A binder at this site has to cover a helical patch of small and nonpolar side chains while accommodating the acids and arginines around it. The target is a CBS domain-containing protein, and the binder is a 116-residue nanobody. All structures and binding outcomes here are computed, and none has been tested by experiment.

Target sequence: MTPVLTQHPAKAHAPHIRDDMTVEVALSLMAGARVDHLVLCDGDDQSTGVITLARLTVLRDAPTYTDRVRLRDVPVG

Starting nanobody: QVQLQESGGGLVQAGGSLRLSCVASGRTDSLLRLVWFRQAPGKERKFVAAIHRSETYYAESVKGRFTISRDNAKNTVHLQMNSLKPEDTAVYYCHSIDRNYRQQYWGKGTQVTVSS

Structure prediction before any mutation:
Amino acid sequence: MTPVLTQHPAKAHAPHIRDDMTVEVALSLMAGARVDHLVLCDGDDQSTGVITLARLTVLRDAPTYTDRVRLRDVPVG
Amino acid sequence: QVQLQESGGGLVQAGGSLRLSCVASGRTDSLLRLVWFRQAPGKERKFVAAIHRSETYYAESVKGRFTISRDNAKNTVHLQMNSLKPEDTAVYYCHSIDRNYRQQYWGKGTQVTVSS
């Protein structure tokens, strides 16, 4: 069933970052690290969720978006 | 086009300090977001620190030891590295990307070696 999944790229390790990072910095980080998602952590290093490049790209194009939006402020959907 | 060049790397004893600089030249007509990455031999490139507007962000492994700052008059970002550890040994790269995420810019990297 799952042998195809073992062929995915070795770059599947998503960075863990604090959720107080702005969306702008997160996009820059993902571009530089060539990853398409990040694992969000709170102040106690507990994973609180995953945010994807696709989701942030859509958010960045919204008319209410500013470069001050933080990851923790992105609506949970 | 934006060109980035790092400097300030070298060999230092554990517990020592180094100050890296990343100088940007060429067209710099937008707010510059600048990220430092590092890559140790045999490992993937990892986030170190970033600056955006007046906000700074750090990887947990360097928080409290590294400080990122910007000198807008000279188009330079600095990374002050204190209390260096052998685990900090890597090539350090500065990275920028344009506002529409079409063009990435990298420096050539500067080697930091921390001996125990």

Numbering runs sequentially along each chain, without an antibody scheme. Every replacement is in the binder, and each candidate is built from and compared with the current lead, the best design so far.

Problem: In CDR1, Arg33 forms a salt bridge with target Glu24 and a hydrogen bond with target Ser28, but lies near target Arg60. In CDR3, the backbone of Arg99 hydrogen-bonds to that same arginine. What happens with proline in place of Arg33 and leucine in place of Arg99?

Solution: The candidate is predicted to bind more tightly and becomes the current lead. Pro33 rests against target Glu24, Val25 and Ser28, and Leu99 against target Glu24, Leu27 and Arg60. Binder Asn100 gains a hydrogen bond to target Arg60, while binder Tyr101 loses its contacts. Better packing and less charge repulsion probably outweigh the lost salt bridge, though neither replacement can be credited alone.

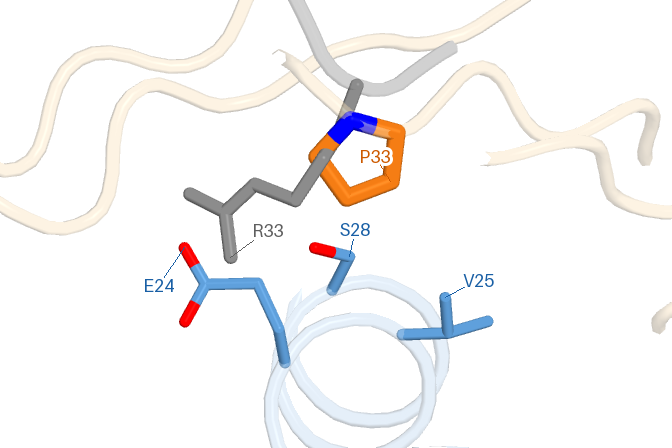
Proline in place of Arg33, with the old side chain gray, the new one orange, and target Glu24, Val25 and Ser28 blue. Here and below, any dashes link polar atoms that lie close in one sampled model; the description keeps to bonds found in a majority of the models.

Problem: Tyr101 in CDR3 now has no lasting contact with the target. What does threonine in place of Tyr101 do?

Solution: It ranks higher, and Thr101 is carried forward. Threonine makes no lasting contact either, and binder Arg53 stops touching target Arg68. The contacts do not clearly explain the gain.

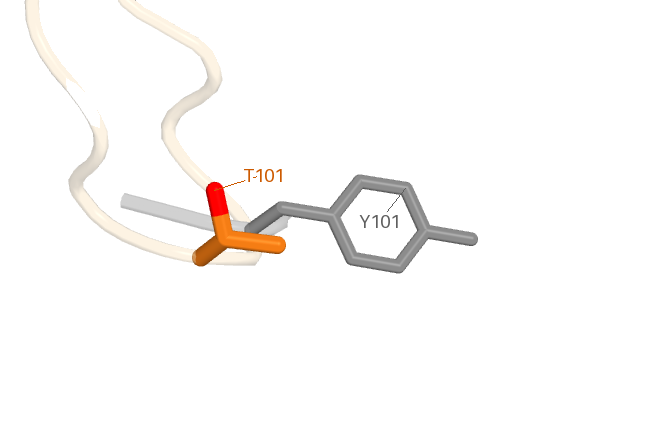
Threonine in place of Tyr101, with no target residue near enough to draw.

Problem: Tyr57 in CDR2 lies against target Met21 and Val25, and Leu99 against target Glu24, Leu27 and Arg60. How does the binder fare with histidine in place of Tyr57 and glycine in place of Leu99?

Solution: It is predicted to bind far more weakly, so the current lead stands. His57 touches target Ile17, Arg18 and Met21 and hydrogen-bonds to the backbone of target His16, but misses Val25. Gly99 offers only a backbone hydrogen bond to target Arg60. Lost packing at either position could be responsible.

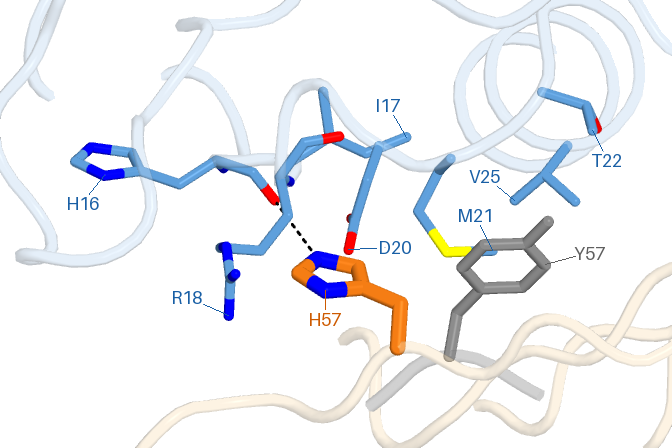
Histidine in place of Tyr57, with target residues including His16, Ile17, Arg18 and Met21.

Problem: What is the effect of isoleucine in place of Tyr57, the ring that meets target Met21 and Val25?

Solution: The predicted effect is strongly negative, and the candidate is dropped. Ile57 contacts target Ile17 and Met21 but not Val25, and binder Phe37 loses target Leu29. Nonpolar character alone seems insufficient without the reach of the ring.

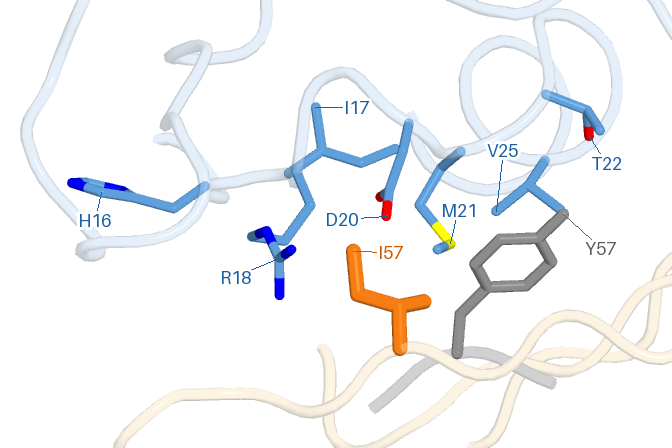
Isoleucine in place of Tyr57, with target residues including Ile17, Met21 and Val25.

Problem: Pro33 sits against Glu24, Val25 and Ser28 of the target helix. What follows from tyrosine in place of Pro33?

Solution: The candidate underperforms in silico, and proline stays. Tyr33 touches only target Ser28, although binder Phe47 and His52 gain contacts elsewhere. The bulky ring probably cannot settle where compact proline does.

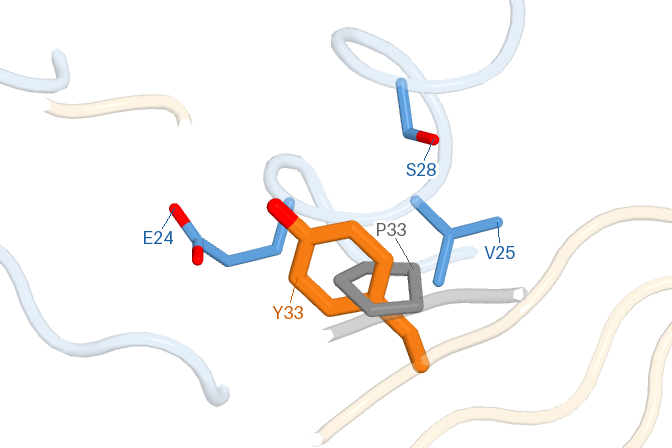
Tyrosine in place of Pro33, beside target Glu24, Val25 and Ser28.

Problem: Glu55 in CDR2 forms a salt bridge with target Arg70, and Gln104 in CDR3 rests on target Ala31. What comes of aspartate in place of both Glu55 and Gln104?

Solution: The pair is predicted to be about neutral and is not adopted. Asp55 keeps the salt bridge. Asp104 has no stable contact, but binder His95 now touches target Ala31. The preserved charge pair and the substitute contact may explain why little changes.

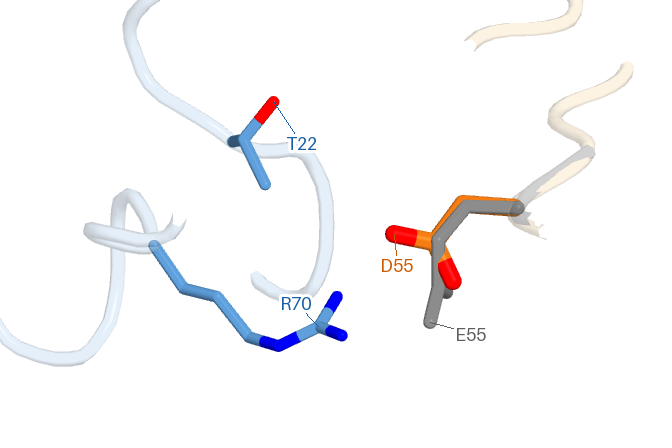
Aspartate in place of Glu55, with target Thr22 and Arg70.

Problem: Tyr57 covers target Met21 and Val25, while Gln104 meets target Ala31. Where does a candidate rank with threonine in place of Tyr57 and asparagine in place of Gln104?

Solution: It ranks far lower and is set aside. Thr57 retains only target Met21, and Asn104 just grazes target Ala31. The earlier results point toward the loss of tyrosine as the main cost, but this pair does not separate the two effects.

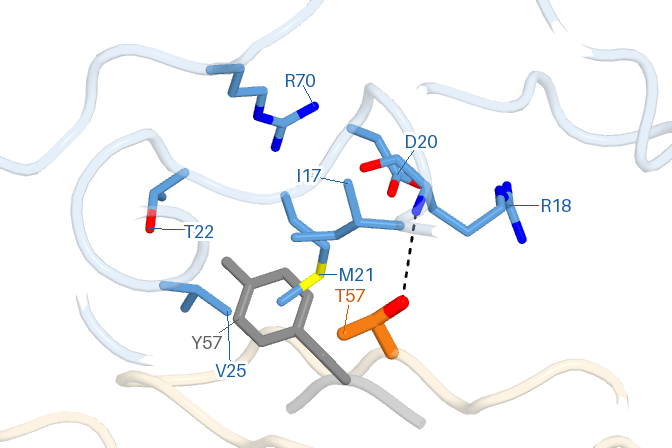
Threonine in place of Tyr57, with target residues including Met21 and Val25.

Problem: Leu99 contacts target Glu24, Leu27 and Arg60, and its CDR3 neighbor Asn100 hydrogen-bonds to that arginine. What happens with serine in place of Leu99 and lysine in place of Asn100?

Solution: Binding is predicted to be weaker, and neither is kept. Ser99 only brushes target Glu24 and Arg60, and Lys100 finds no steady partner. Giving up both packing and a hydrogen bond probably costs more than is recovered elsewhere, as in a new backbone hydrogen bond from binder Thr56 to target Arg18.

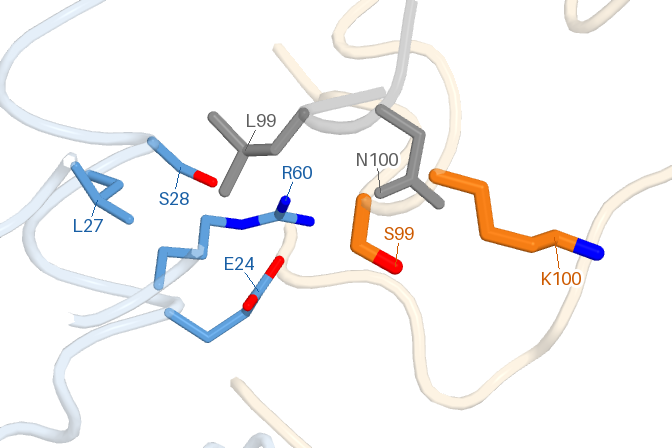
Serine in place of Leu99 and lysine in place of Asn100, with target Glu24, Leu27, Ser28 and Arg60.

Problem: How does isoleucine in place of Leu99 compare, given that leucine leans on target Glu24, Leu27 and Arg60?

Solution: The replacement is predicted to be deleterious, so leucine remains. Ile99 makes only a backbone hydrogen bond to target Arg60, and binder Asn100 loses its own bond to that residue. Since the two side chains are isomers, shape is the likely cause: isoleucine branches closer to the backbone.

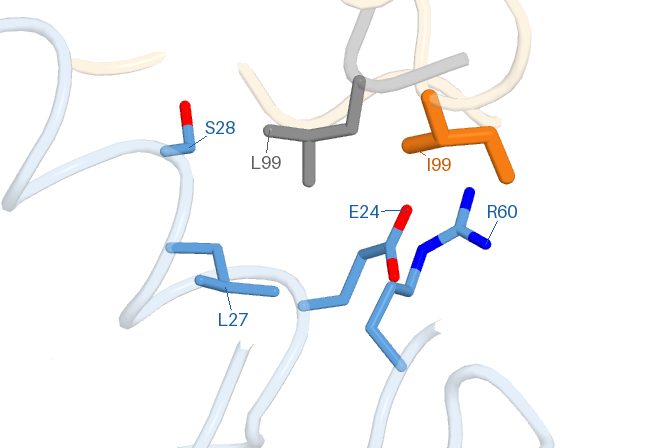
Isoleucine in place of Leu99, near target Glu24, Leu27, Ser28 and Arg60.

Problem: Ile97 in CDR3 touches target Ser28. What does valine in place of Ile97 do?

Solution: The candidate ranks about level, leaving the current lead unchanged. Val97 still touches target Ser28, which suggests that the extra carbon of isoleucine contributes little.

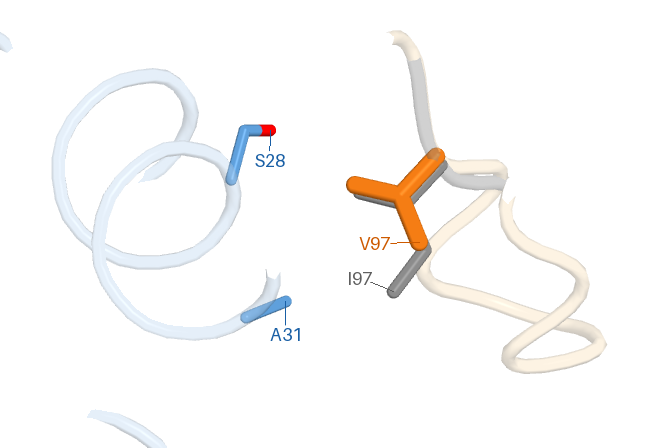
Valine in place of Ile97, with target Ser28 and Ala31.

Problem: Tyr57 spans target Met21 and Val25. What is predicted for leucine in place of Tyr57?

Solution: The candidate underperforms by a wide margin in silico and is discarded. Leu57 meets target Ile17 and Met21 but loses Val25, and binder Glu55 comes near the like-charged target Asp20. As with isoleucine, an aliphatic side chain appears unable to stand in for the long, flat ring.

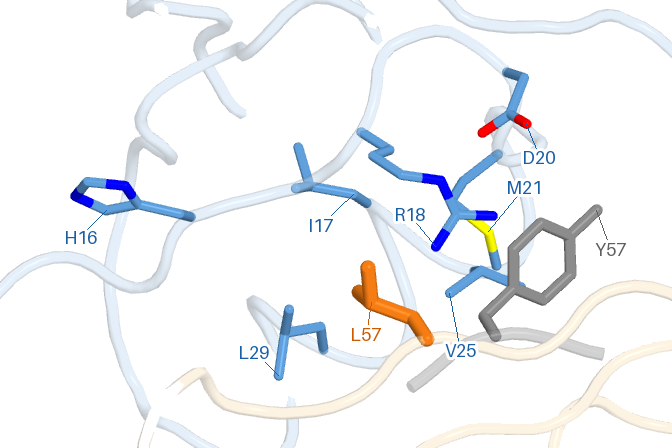
Leucine in place of Tyr57, with target residues including Ile17, Asp20, Met21 and Val25.

Problem: Leu99 lies against target Leu27 and the charged target residues Glu24 and Arg60. How does glutamate in place of Leu99 fare?

Solution: The predicted effect is negative, and the current lead holds. Glu99 touches target Glu24 and makes a backbone hydrogen bond to target Arg60, but its charge sits near both Glu24 and Asp67 of the target. Binder Asn100 also loses its hydrogen bond. Repulsion may add to the loss of target Leu27, a loss shared by every substitute for this leucine.

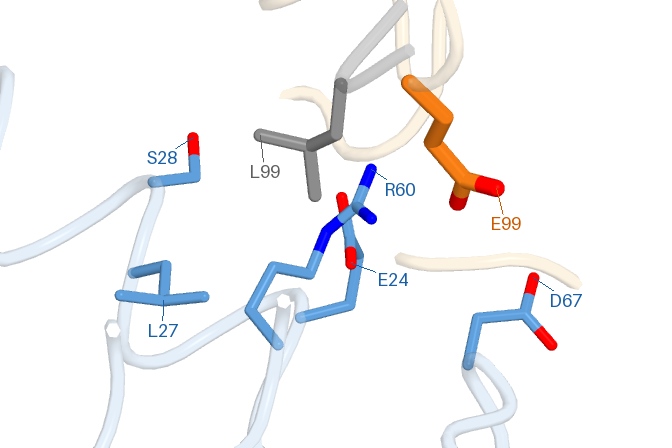
Glutamate in place of Leu99, with target Glu24, Leu27, Ser28, Arg60 and Asp67.

Problem: Pro33 contacts target Glu24, Val25 and Ser28, and His95 in CDR3 lies over target Gly32. What results from tyrosine in place of Pro33 and leucine in place of His95?

Solution: The candidate ranks far lower and is not retained. Its position on the target cannot be modeled reliably, so there are no contacts to interpret. Tyr33 alone costs less, which suggests that Leu95 adds to the harm, at least in this combination.

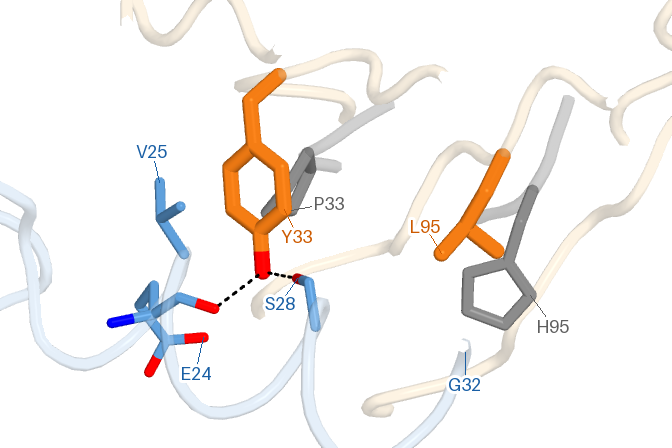
Tyrosine in place of Pro33 and leucine in place of His95, with target Glu24, Val25, Ser28 and Gly32.

Problem: Val35 in CDR1 makes only glancing contact with target Ser28. What is the effect of leucine in place of Val35?

Solution: It is predicted to be roughly neutral, and valine stays. Leu35 reaches target Ser28 and Leu29, so there seems to be room for it, but the added contact brings no clear advantage.

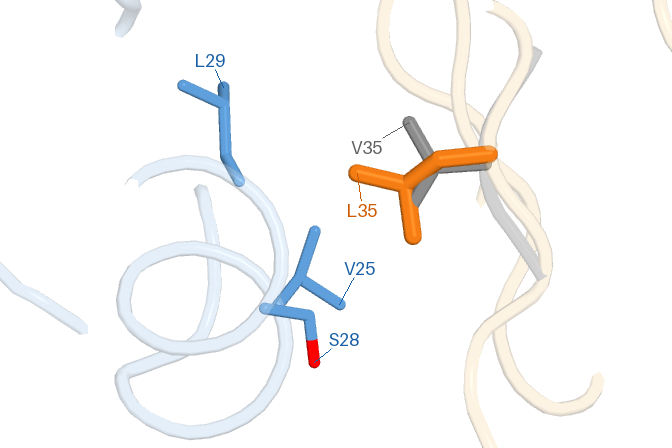
Leucine in place of Val35, beside target Val25, Ser28 and Leu29.

Problem: The ring of Pro33 meets target Glu24, Val25 and Ser28. How does the binder fare with aspartate in place of Pro33?

Solution: It is predicted to bind more weakly, so proline is kept. Asp33 has no lasting contact with the target, although binder Glu44 and His52 gain hydrogen bonds elsewhere. As with tyrosine, lost packing against the helix is the likely cost, and an acid may also be a poor neighbor for target Glu24.

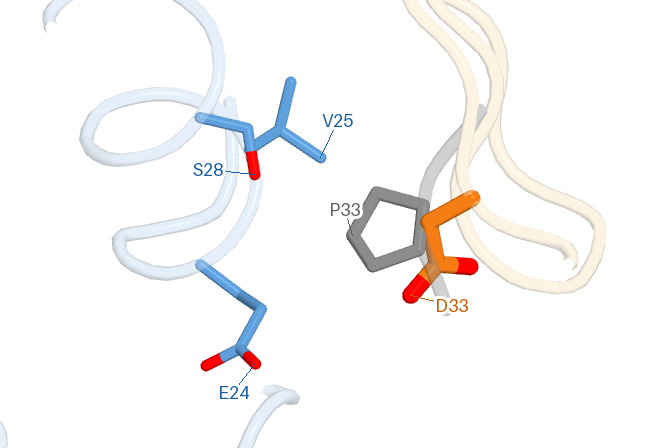
Aspartate in place of Pro33, with target Glu24, Val25 and Ser28.

Problem: With Val35 still just skimming target Ser28, what is the effect of tryptophan in place of Val35?

Solution: It is predicted to be strongly deleterious and is not carried forward. No dependable bound arrangement emerges. The large indole may crowd the target helix or the binder's own side chains, though no contacts are available to confirm this.

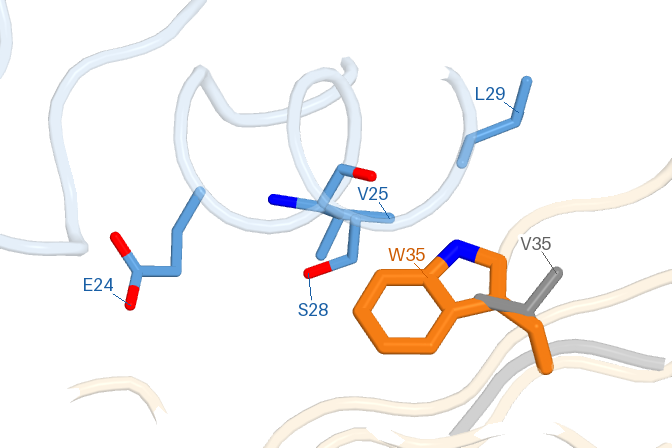
Tryptophan in place of Val35, laid onto the pose of the current lead, with target Glu24, Val25, Ser28 and Leu29.

Problem: Tyr57 rests on target Met21 and Val25. What follows from glutamine in place of Tyr57?

Solution: The candidate ranks lower, and tyrosine remains. Gln57 touches target Ile17, Arg18 and Met21 and hydrogen-bonds to the backbone of that arginine, while binder His52 gains a hydrogen bond to target Thr22. Like every other substitute here, glutamine misses target Val25, and the new contacts apparently do not make up for it.

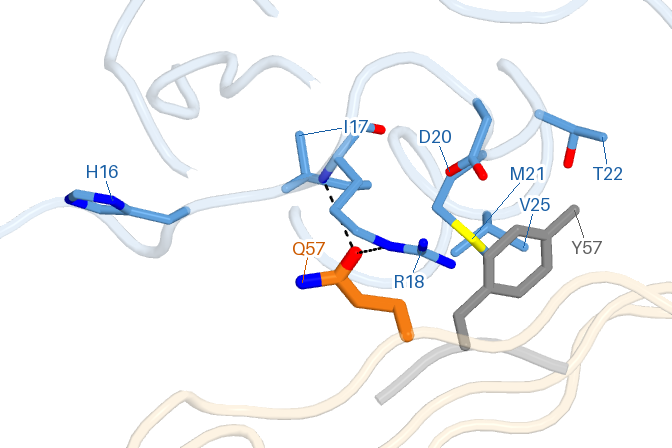
Glutamine in place of Tyr57, with target residues including Ile17, Arg18, Met21 and Val25.

The best design overall is the second candidate, with proline in place of Arg33, leucine in place of Arg99 and threonine in place of Tyr101. It ranks far higher than the starting nanobody, and its interface is modeled with confidence.

Final nanobody: QVQLQESGGGLVQAGGSLRLSCVASGRTDSLLPLVWFRQAPGKERKFVAAIHRSETYYAESVKGRFTISRDNAKNTVHLQMNSLKPEDTAVYYCHSIDLNTRQQYWGKGTQVTVSS

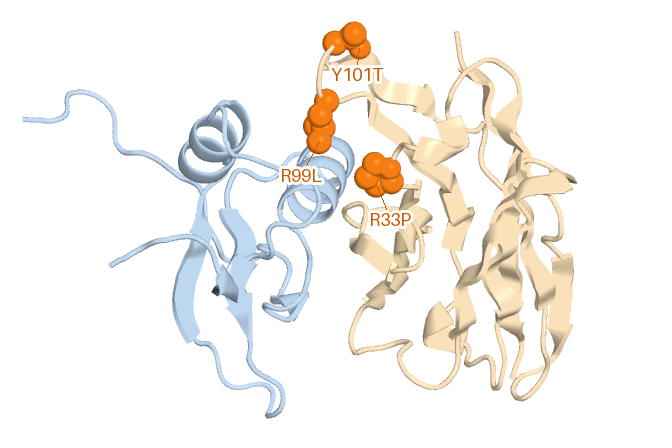
The whole final complex, with the target pale blue, the binder pale orange, and the side chains of binder Pro33, Leu99 and Thr101 as orange spheres.

The predictions favor a binder that fits closely against the target from Met21 to Ala33, with three binder positions standing out. Position 57 does best with tyrosine, whose ring spans target Met21 and Val25. Position 33 suits compact proline, set against target Glu24, Val25 and Ser28. Position 99 calls for the shape of leucine, the only side chain tried there that packs against target Leu27, with binder Asn100 hydrogen-bonding to target Arg60 alongside. Just off the interface, threonine is preferred to tyrosine at binder position 101, for reasons the contacts leave open.

Binder Phe37, Phe47 and Trp106 together cover target Leu29, Gly32 and Ala33, and binder Arg53 pairs with target Asp67, though no candidate tests these positions. There appears to be some latitude in the binder for either acid at position 55, opposite target Arg70, for isoleucine or valine at 97, and for valine or leucine at 35. The predictions argue against trading Tyr57 for a smaller side chain, putting a bulky aromatic at 33 or 35, or placing an acid at 33 or 99, near target Glu24.